The target is an SCP2 domain-containing protein from Actinomycetes, possibly a single domain of it.

Target sequence: MRESFTAVLERNRTLAGEFATEPYEAAWAAEARWFVRTLERTGTGTRMRVTTQVSPDGLHWCDLDAEREVAGDLASWESSGFGGWLRLKGTVEGGPDAGAEAAAKVMIYLALKS

Starting minibinder: DEVSNREWRLAQRVVSKMHKIVREHFADDEEIRESFRNIVRQLLIADTEDEFEDLRRAARDFIEEVGKKIDPDDEVYIRLYRLYKRLMRIQ

All structures and outcomes here are computed predictions, and real binding may differ.

Problem: How does the binder mutant Q12A/R23H, with both changes in helix 1, compare with the starting design, the first baseline?

Solution: It ranks far lower. In the baseline, Q12 lies against target V8 and hydrogen-bonds to its backbone, while R23 rests on target E3 and W28. The mutant cannot be placed reliably on the target. Alanine removes the hydrogen-bonding amide and histidine shortens the reach at 23, so either could be responsible.

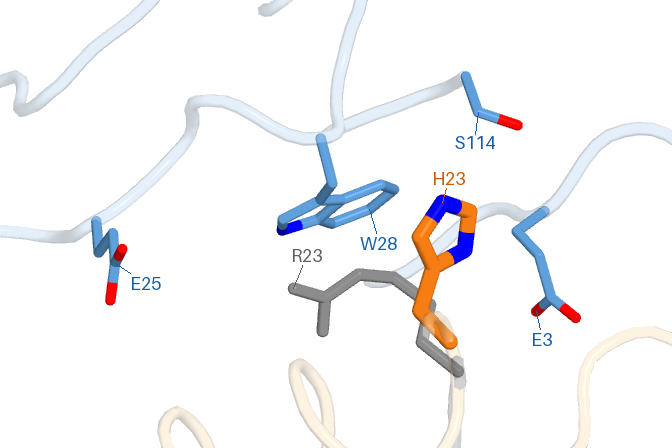
R23H near target E3, E25 and W28, with the old side chain gray, the new one orange and target residues blue. The close-ups each come from a single predicted structure, whose polar contacts are dashed; only those that persist from model to model count as bonds in the text.

Problem: What does R23D do on its own?

Solution: It is predicted to weaken binding. Arginine's contacts with target E3 and W28 give way to an uncertain binding pose. Aspartate is probably too short to cover the tryptophan, and its negative charge may repel the glutamate.

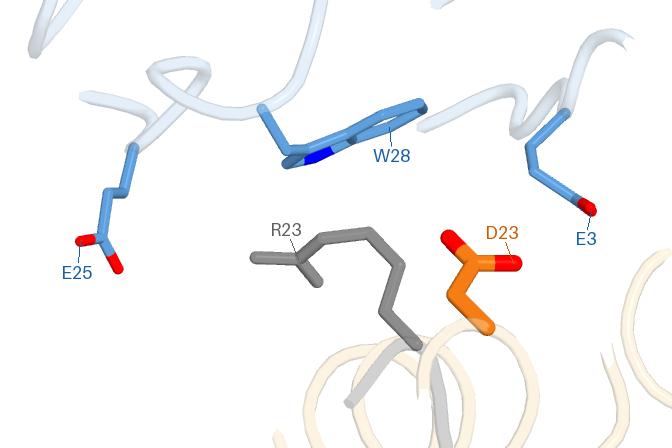
R23D with target E3, E25 and W28.

Problem: How does D47Y, in a binder loop, fare?

Solution: It ranks about level with the baseline and is not kept. D47 forms a salt bridge with target R11 and a hydrogen bond with target N12, whereas tyrosine simply lies against R11. Packing an aromatic ring on the arginine may make up for the lost polar contacts.

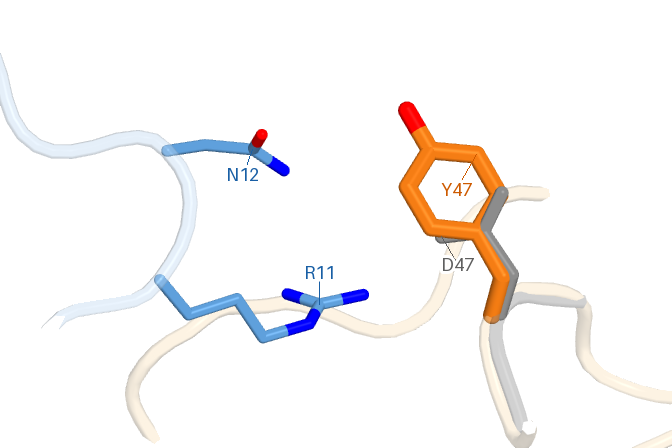
D47Y with target R11 and N12, the old binder overlaid on the new pose.

Problem: What happens with R23I?

Solution: Predicted binding is essentially unchanged, so R23 stays. Isoleucine touches target E3 and W28 as arginine does, and binder K20 gains a salt bridge with target E25. This suggests that a hydrocarbon surface can serve at 23 without a positive charge, although the new bridge may compensate.

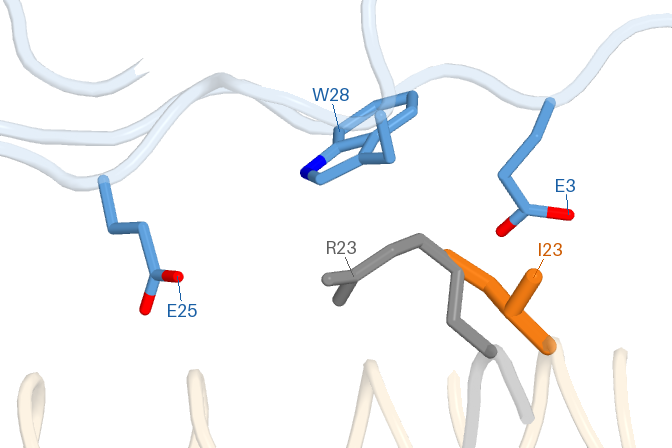
R23I beside target E3, E25 and W28.

Problem: How does R33H, in helix 2, compare with the baseline?

Solution: It outperforms the baseline in silico and takes its place. Arginine's salt bridge with target E3 becomes a hydrogen bond from histidine, which also packs against target M1. The compact ring seems to suit the target's N-terminus by offering both a polar nitrogen and a flat face.

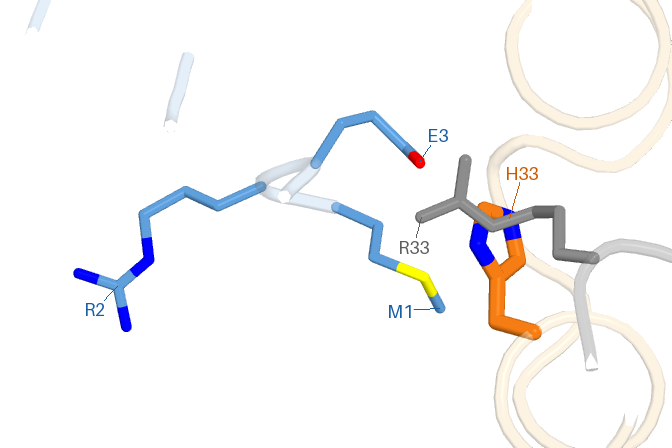
R33H with target M1, R2 and E3.

Problem: On the R33H baseline, what is the effect of V3I, in the binder's N-terminal loop?

Solution: The ranking hardly moves, and valine is retained. V3 hydrogen-bonds to target R11 through its own backbone, while I3 only grazes that residue. A backbone contact has little obvious use for a larger side chain.

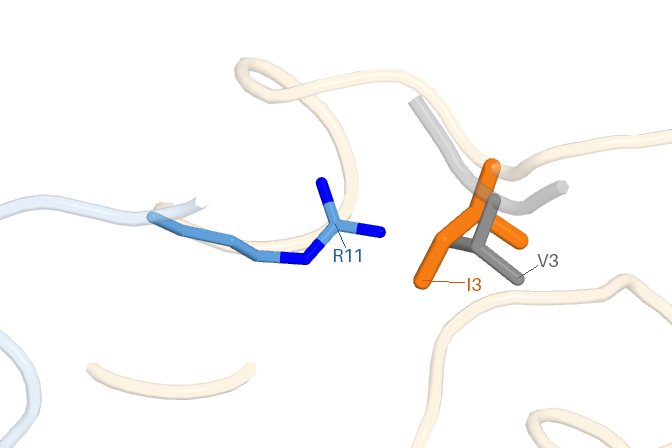
V3I next to target R11.

Problem: What comes of I21V/E30R, which changes helix 1 and helix 2 together?

Solution: This mutant is expected to be a much stronger binder, and both changes enter the baseline. Neither residue at 21 keeps steady contact with the target. At 30, arginine packs on target M1 as glutamate does, and binder H33 now also packs on target E3. Reversing the charge may suit the acidic E3 close by, but neither change is tested alone, so neither can claim the gain.

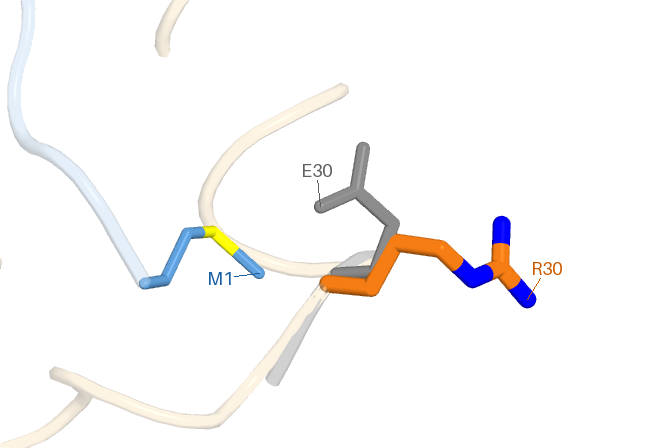
E30R with target M1.

Problem: Starting from I21V/E30R/R33H, how does N5Q/R30M perform, with changes in helices 1 and 2?

Solution: It underperforms badly in silico. N5 hydrogen-bonds to both the backbone and the side chain of target R11, but the longer glutamine keeps only the backbone bond. M30 still touches target M1. Binder H19 loses its hydrogen bond to target E3, while binder W8 adds packing on target L9 and E10, and binder R9 on target E22. The lost hydrogen bonds or the lost charge could explain the drop, and the two changes cannot be separated.

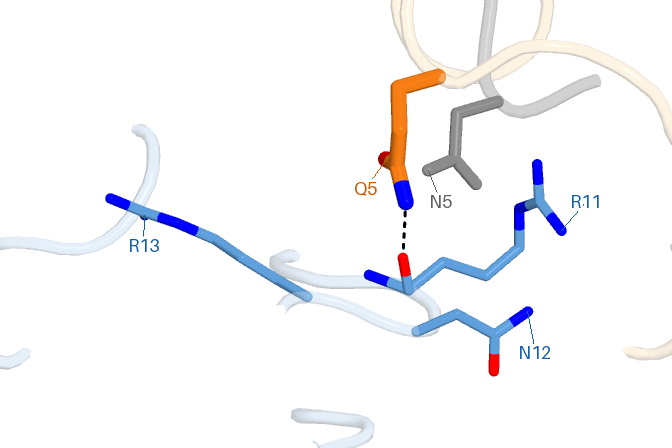
N5Q with target R11, N12 and R13.

Problem: What does F36L do in helix 2?

Solution: It is predicted to bind much worse. F36 packs against target F5, a strand residue with which leucine makes no lasting contact. Binder R9 and R13 gain salt bridges with target E22, yet these do not offset the loss. The aromatic ring's reach and broad face appear to matter.

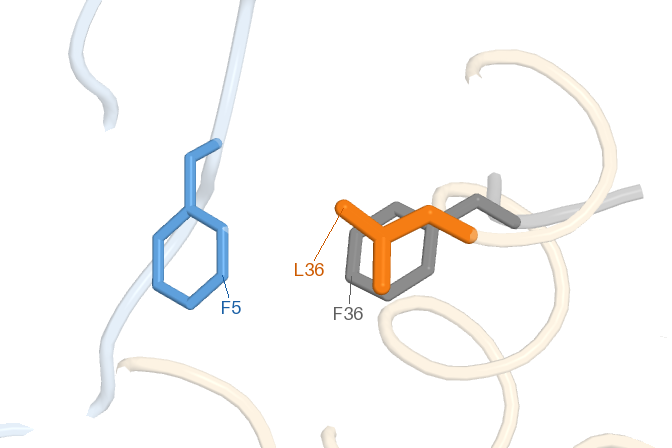
F36L with target F5.

Problem: How does Q12M, in helix 1, rank?

Solution: It ranks far below the baseline. Q12 packs on target A7 and V8 and hydrogen-bonds to the V8 backbone. Methionine cannot supply that bond and settles on target F5 and A7. Binder R30 loses its packing on target M1, as does H33 on target E3, while binder R9 and R13 form salt bridges with target E22 and binder S16 meets target Y24. The amide probably helps hold the helix in register with the target strand.

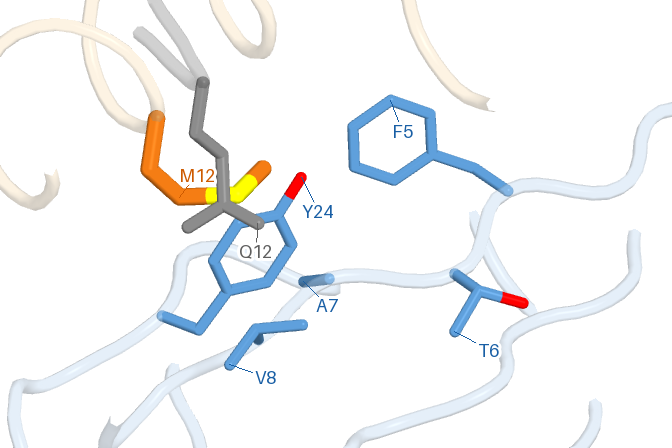
Q12M among target F5, A7, V8 and Y24.

Problem: What is the result of Q12L/R23I, both in helix 1?

Solution: Predicted binding weakens sharply. No dependable pose emerges to replace the contacts of Q12 with target A7 and V8 or of R23 with target E3 and W28. Leucine, which lacks the amide, is the likelier cause, since R23I alone is neutral. That comparison comes from the starting design, however, and may not hold here.

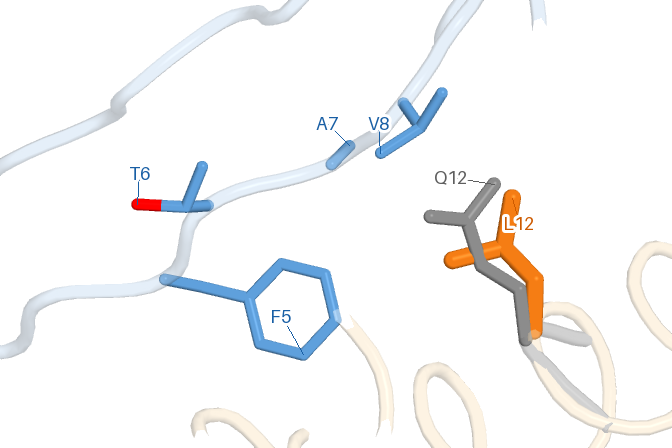
Q12L with target F5, T6, A7 and V8, the mutant overlaid on the baseline's pose.

Problem: How does V15T, in helix 1, affect the design?

Solution: The mutant is expected to be a much weaker binder. Both residues pack on target F5, so the contacts alone do not explain it. Threonine swaps a methyl for a hydroxyl, which may be costly to bury against a phenyl ring, and it is also less hydrophobic as a partner for the binder's own core.

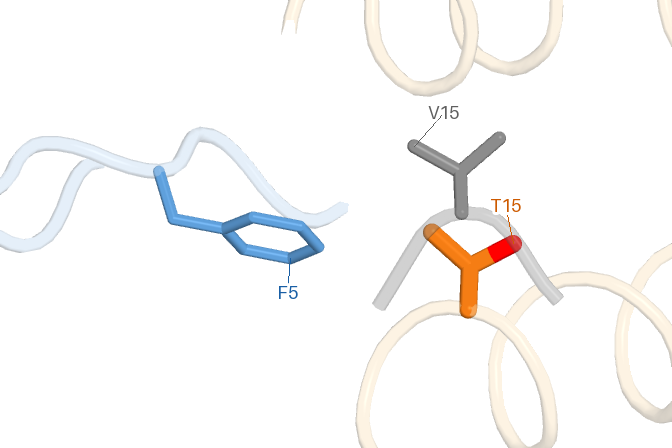
V15T against target F5.

Problem: What follows from R9I, in helix 1?

Solution: It ranks far lower. R9 forms salt bridges with target E10 and E22 in the starting design, but has no steady target contact in this baseline, and neither does isoleucine. The contacts leave the result unexplained. Losing a positive charge near those glutamates, or adding a beta-branched residue to the helix, could contribute.

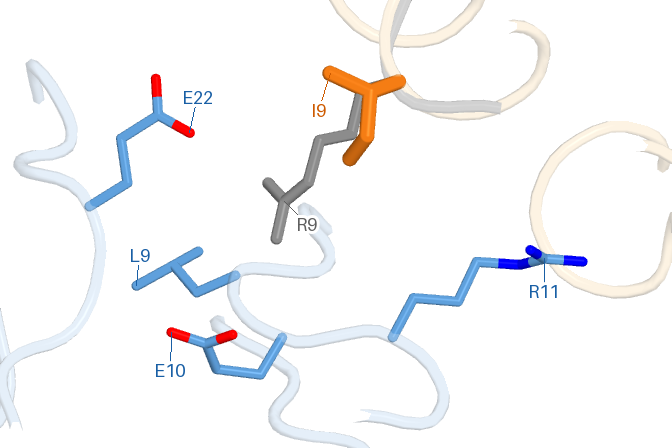
R9I near target L9, E10, R11 and E22.

Problem: How does R23H fare alone on the present baseline?

Solution: It is predicted to bind far worse. Histidine packs on target E3 and hydrogen-bonds to it, but gives up arginine's contact with target W28. Binder R30 also loses target M1, and binder H33 loses its hydrogen bond to target E3. Taken with the aspartate and isoleucine mutants, this suggests that position 23 needs an aliphatic surface able to meet W28.

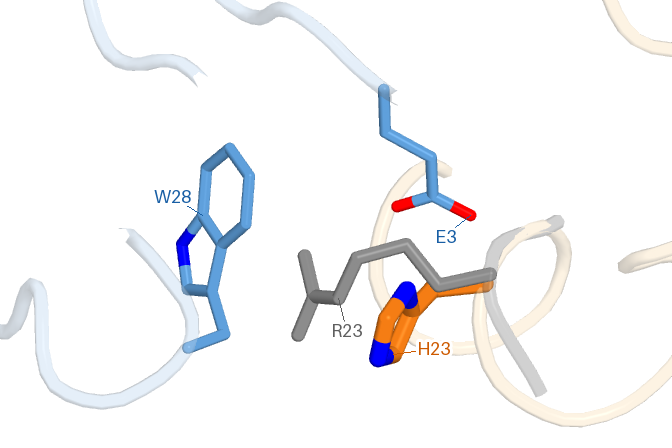
R23H with target E3 and W28.

Problem: What does R30Y do in helix 2?

Solution: It underperforms the baseline in silico. Tyrosine still packs on target M1, but binder H33 no longer packs on target E3, and binder R9 gains packing and a salt bridge with target E22. Glutamate, methionine and tyrosine all touch M1, so that contact does not set arginine apart. Its charge or flexibility may help seat this region.

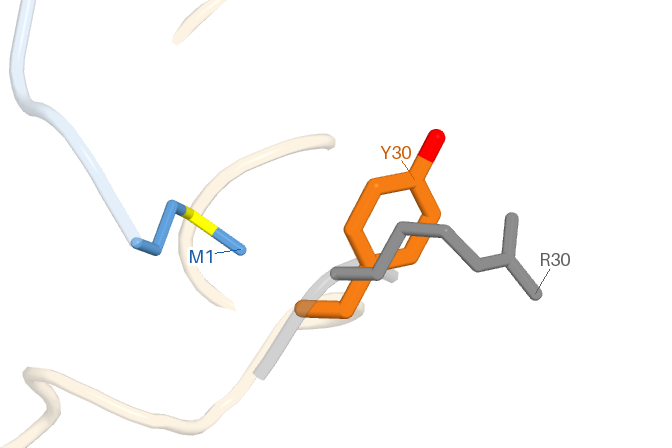
R30Y beside target M1.

Problem: How does W8Y, in helix 1, compare?

Solution: It is predicted to strengthen binding and joins the baseline. Tyrosine packs on target V8 and R11 just as tryptophan does, while binder S16 loses a hydrogen bond to target Y24. The contacts give no clear reason for the gain, though the smaller ring may fit more comfortably.

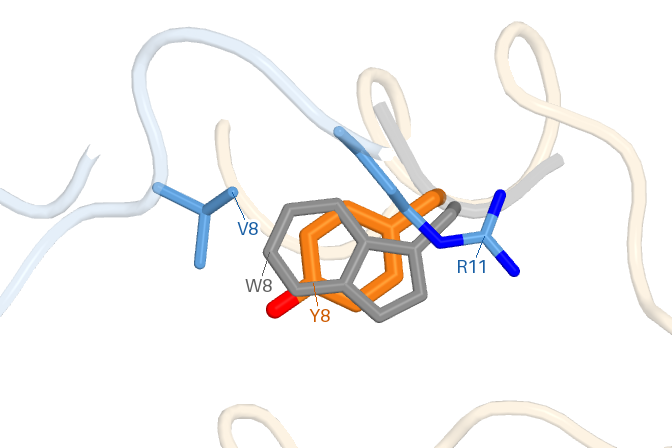
W8Y with target V8 and R11.

Problem: With Y8 in place, what is the effect of S16I/E75P, in helices 1 and 4?

Solution: The mutant ranks about the same, and neither change is kept. S16 only brushes target F5 and Y24, whereas isoleucine packs against both. Position 75 has no steady target contact with either residue. The added packing may be worth little, or a helix-disrupting proline may cancel its benefit.

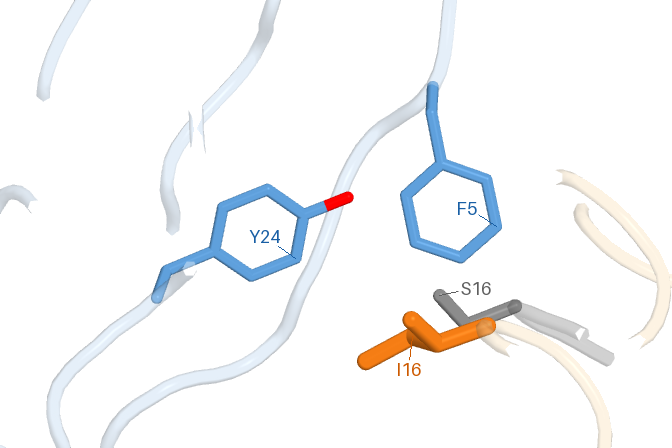
S16I with target F5 and Y24.

The best design overall is W8Y/I21V/E30R/R33H, which ranks far higher than the start and has a confidently predicted interface.

Final sequence: DEVSNREYRLAQRVVSKMHKVVREHFADDREIHESFRNIVRQLLIADTEDEFEDLRRAARDFIEEVGKKIDPDDEVYIRLYRLYKRLMRIQ

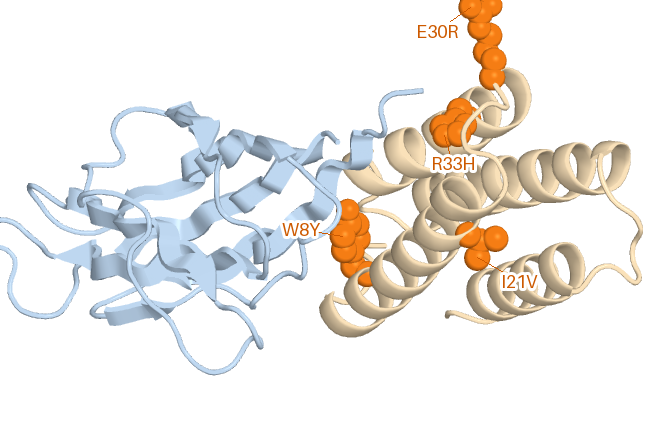
The final complex, with the target pale blue, the binder pale orange and side chains that differ from the start as orange spheres.

The predictions favor a binder that surrounds target F5 with packing from V15, H19, F36 and V40, with L44 alongside on target T6 and Y109. Position 15 does better with a nonpolar side chain and 36 with an aromatic one. Along the same target strand, they favor glutamine at binder position 12 to hydrogen-bond to the V8 backbone, and tyrosine over tryptophan at 8 to lie on V8 and R11. Target R11 is also held by the binder's V3 backbone, N5 and D47, although tyrosine is tolerated at 47.

Around the target's N-terminus, the favored arrangement has binder H19 and H33 hydrogen-bonding to target E3, H33 and R30 resting on target M1, and H19 and R23 meeting target W28. Isoleucine can stand in at 23, at least in the starting design.

The predictions argue against replacing the amide at binder position 12 with a nonpolar side chain, and against threonine at 15, leucine at 36, aspartate or histidine at 23, tyrosine at 30 and isoleucine at 9. They also give no support to trading core contacts for new salt bridges with target E22, which appear in several mutants that rank lower.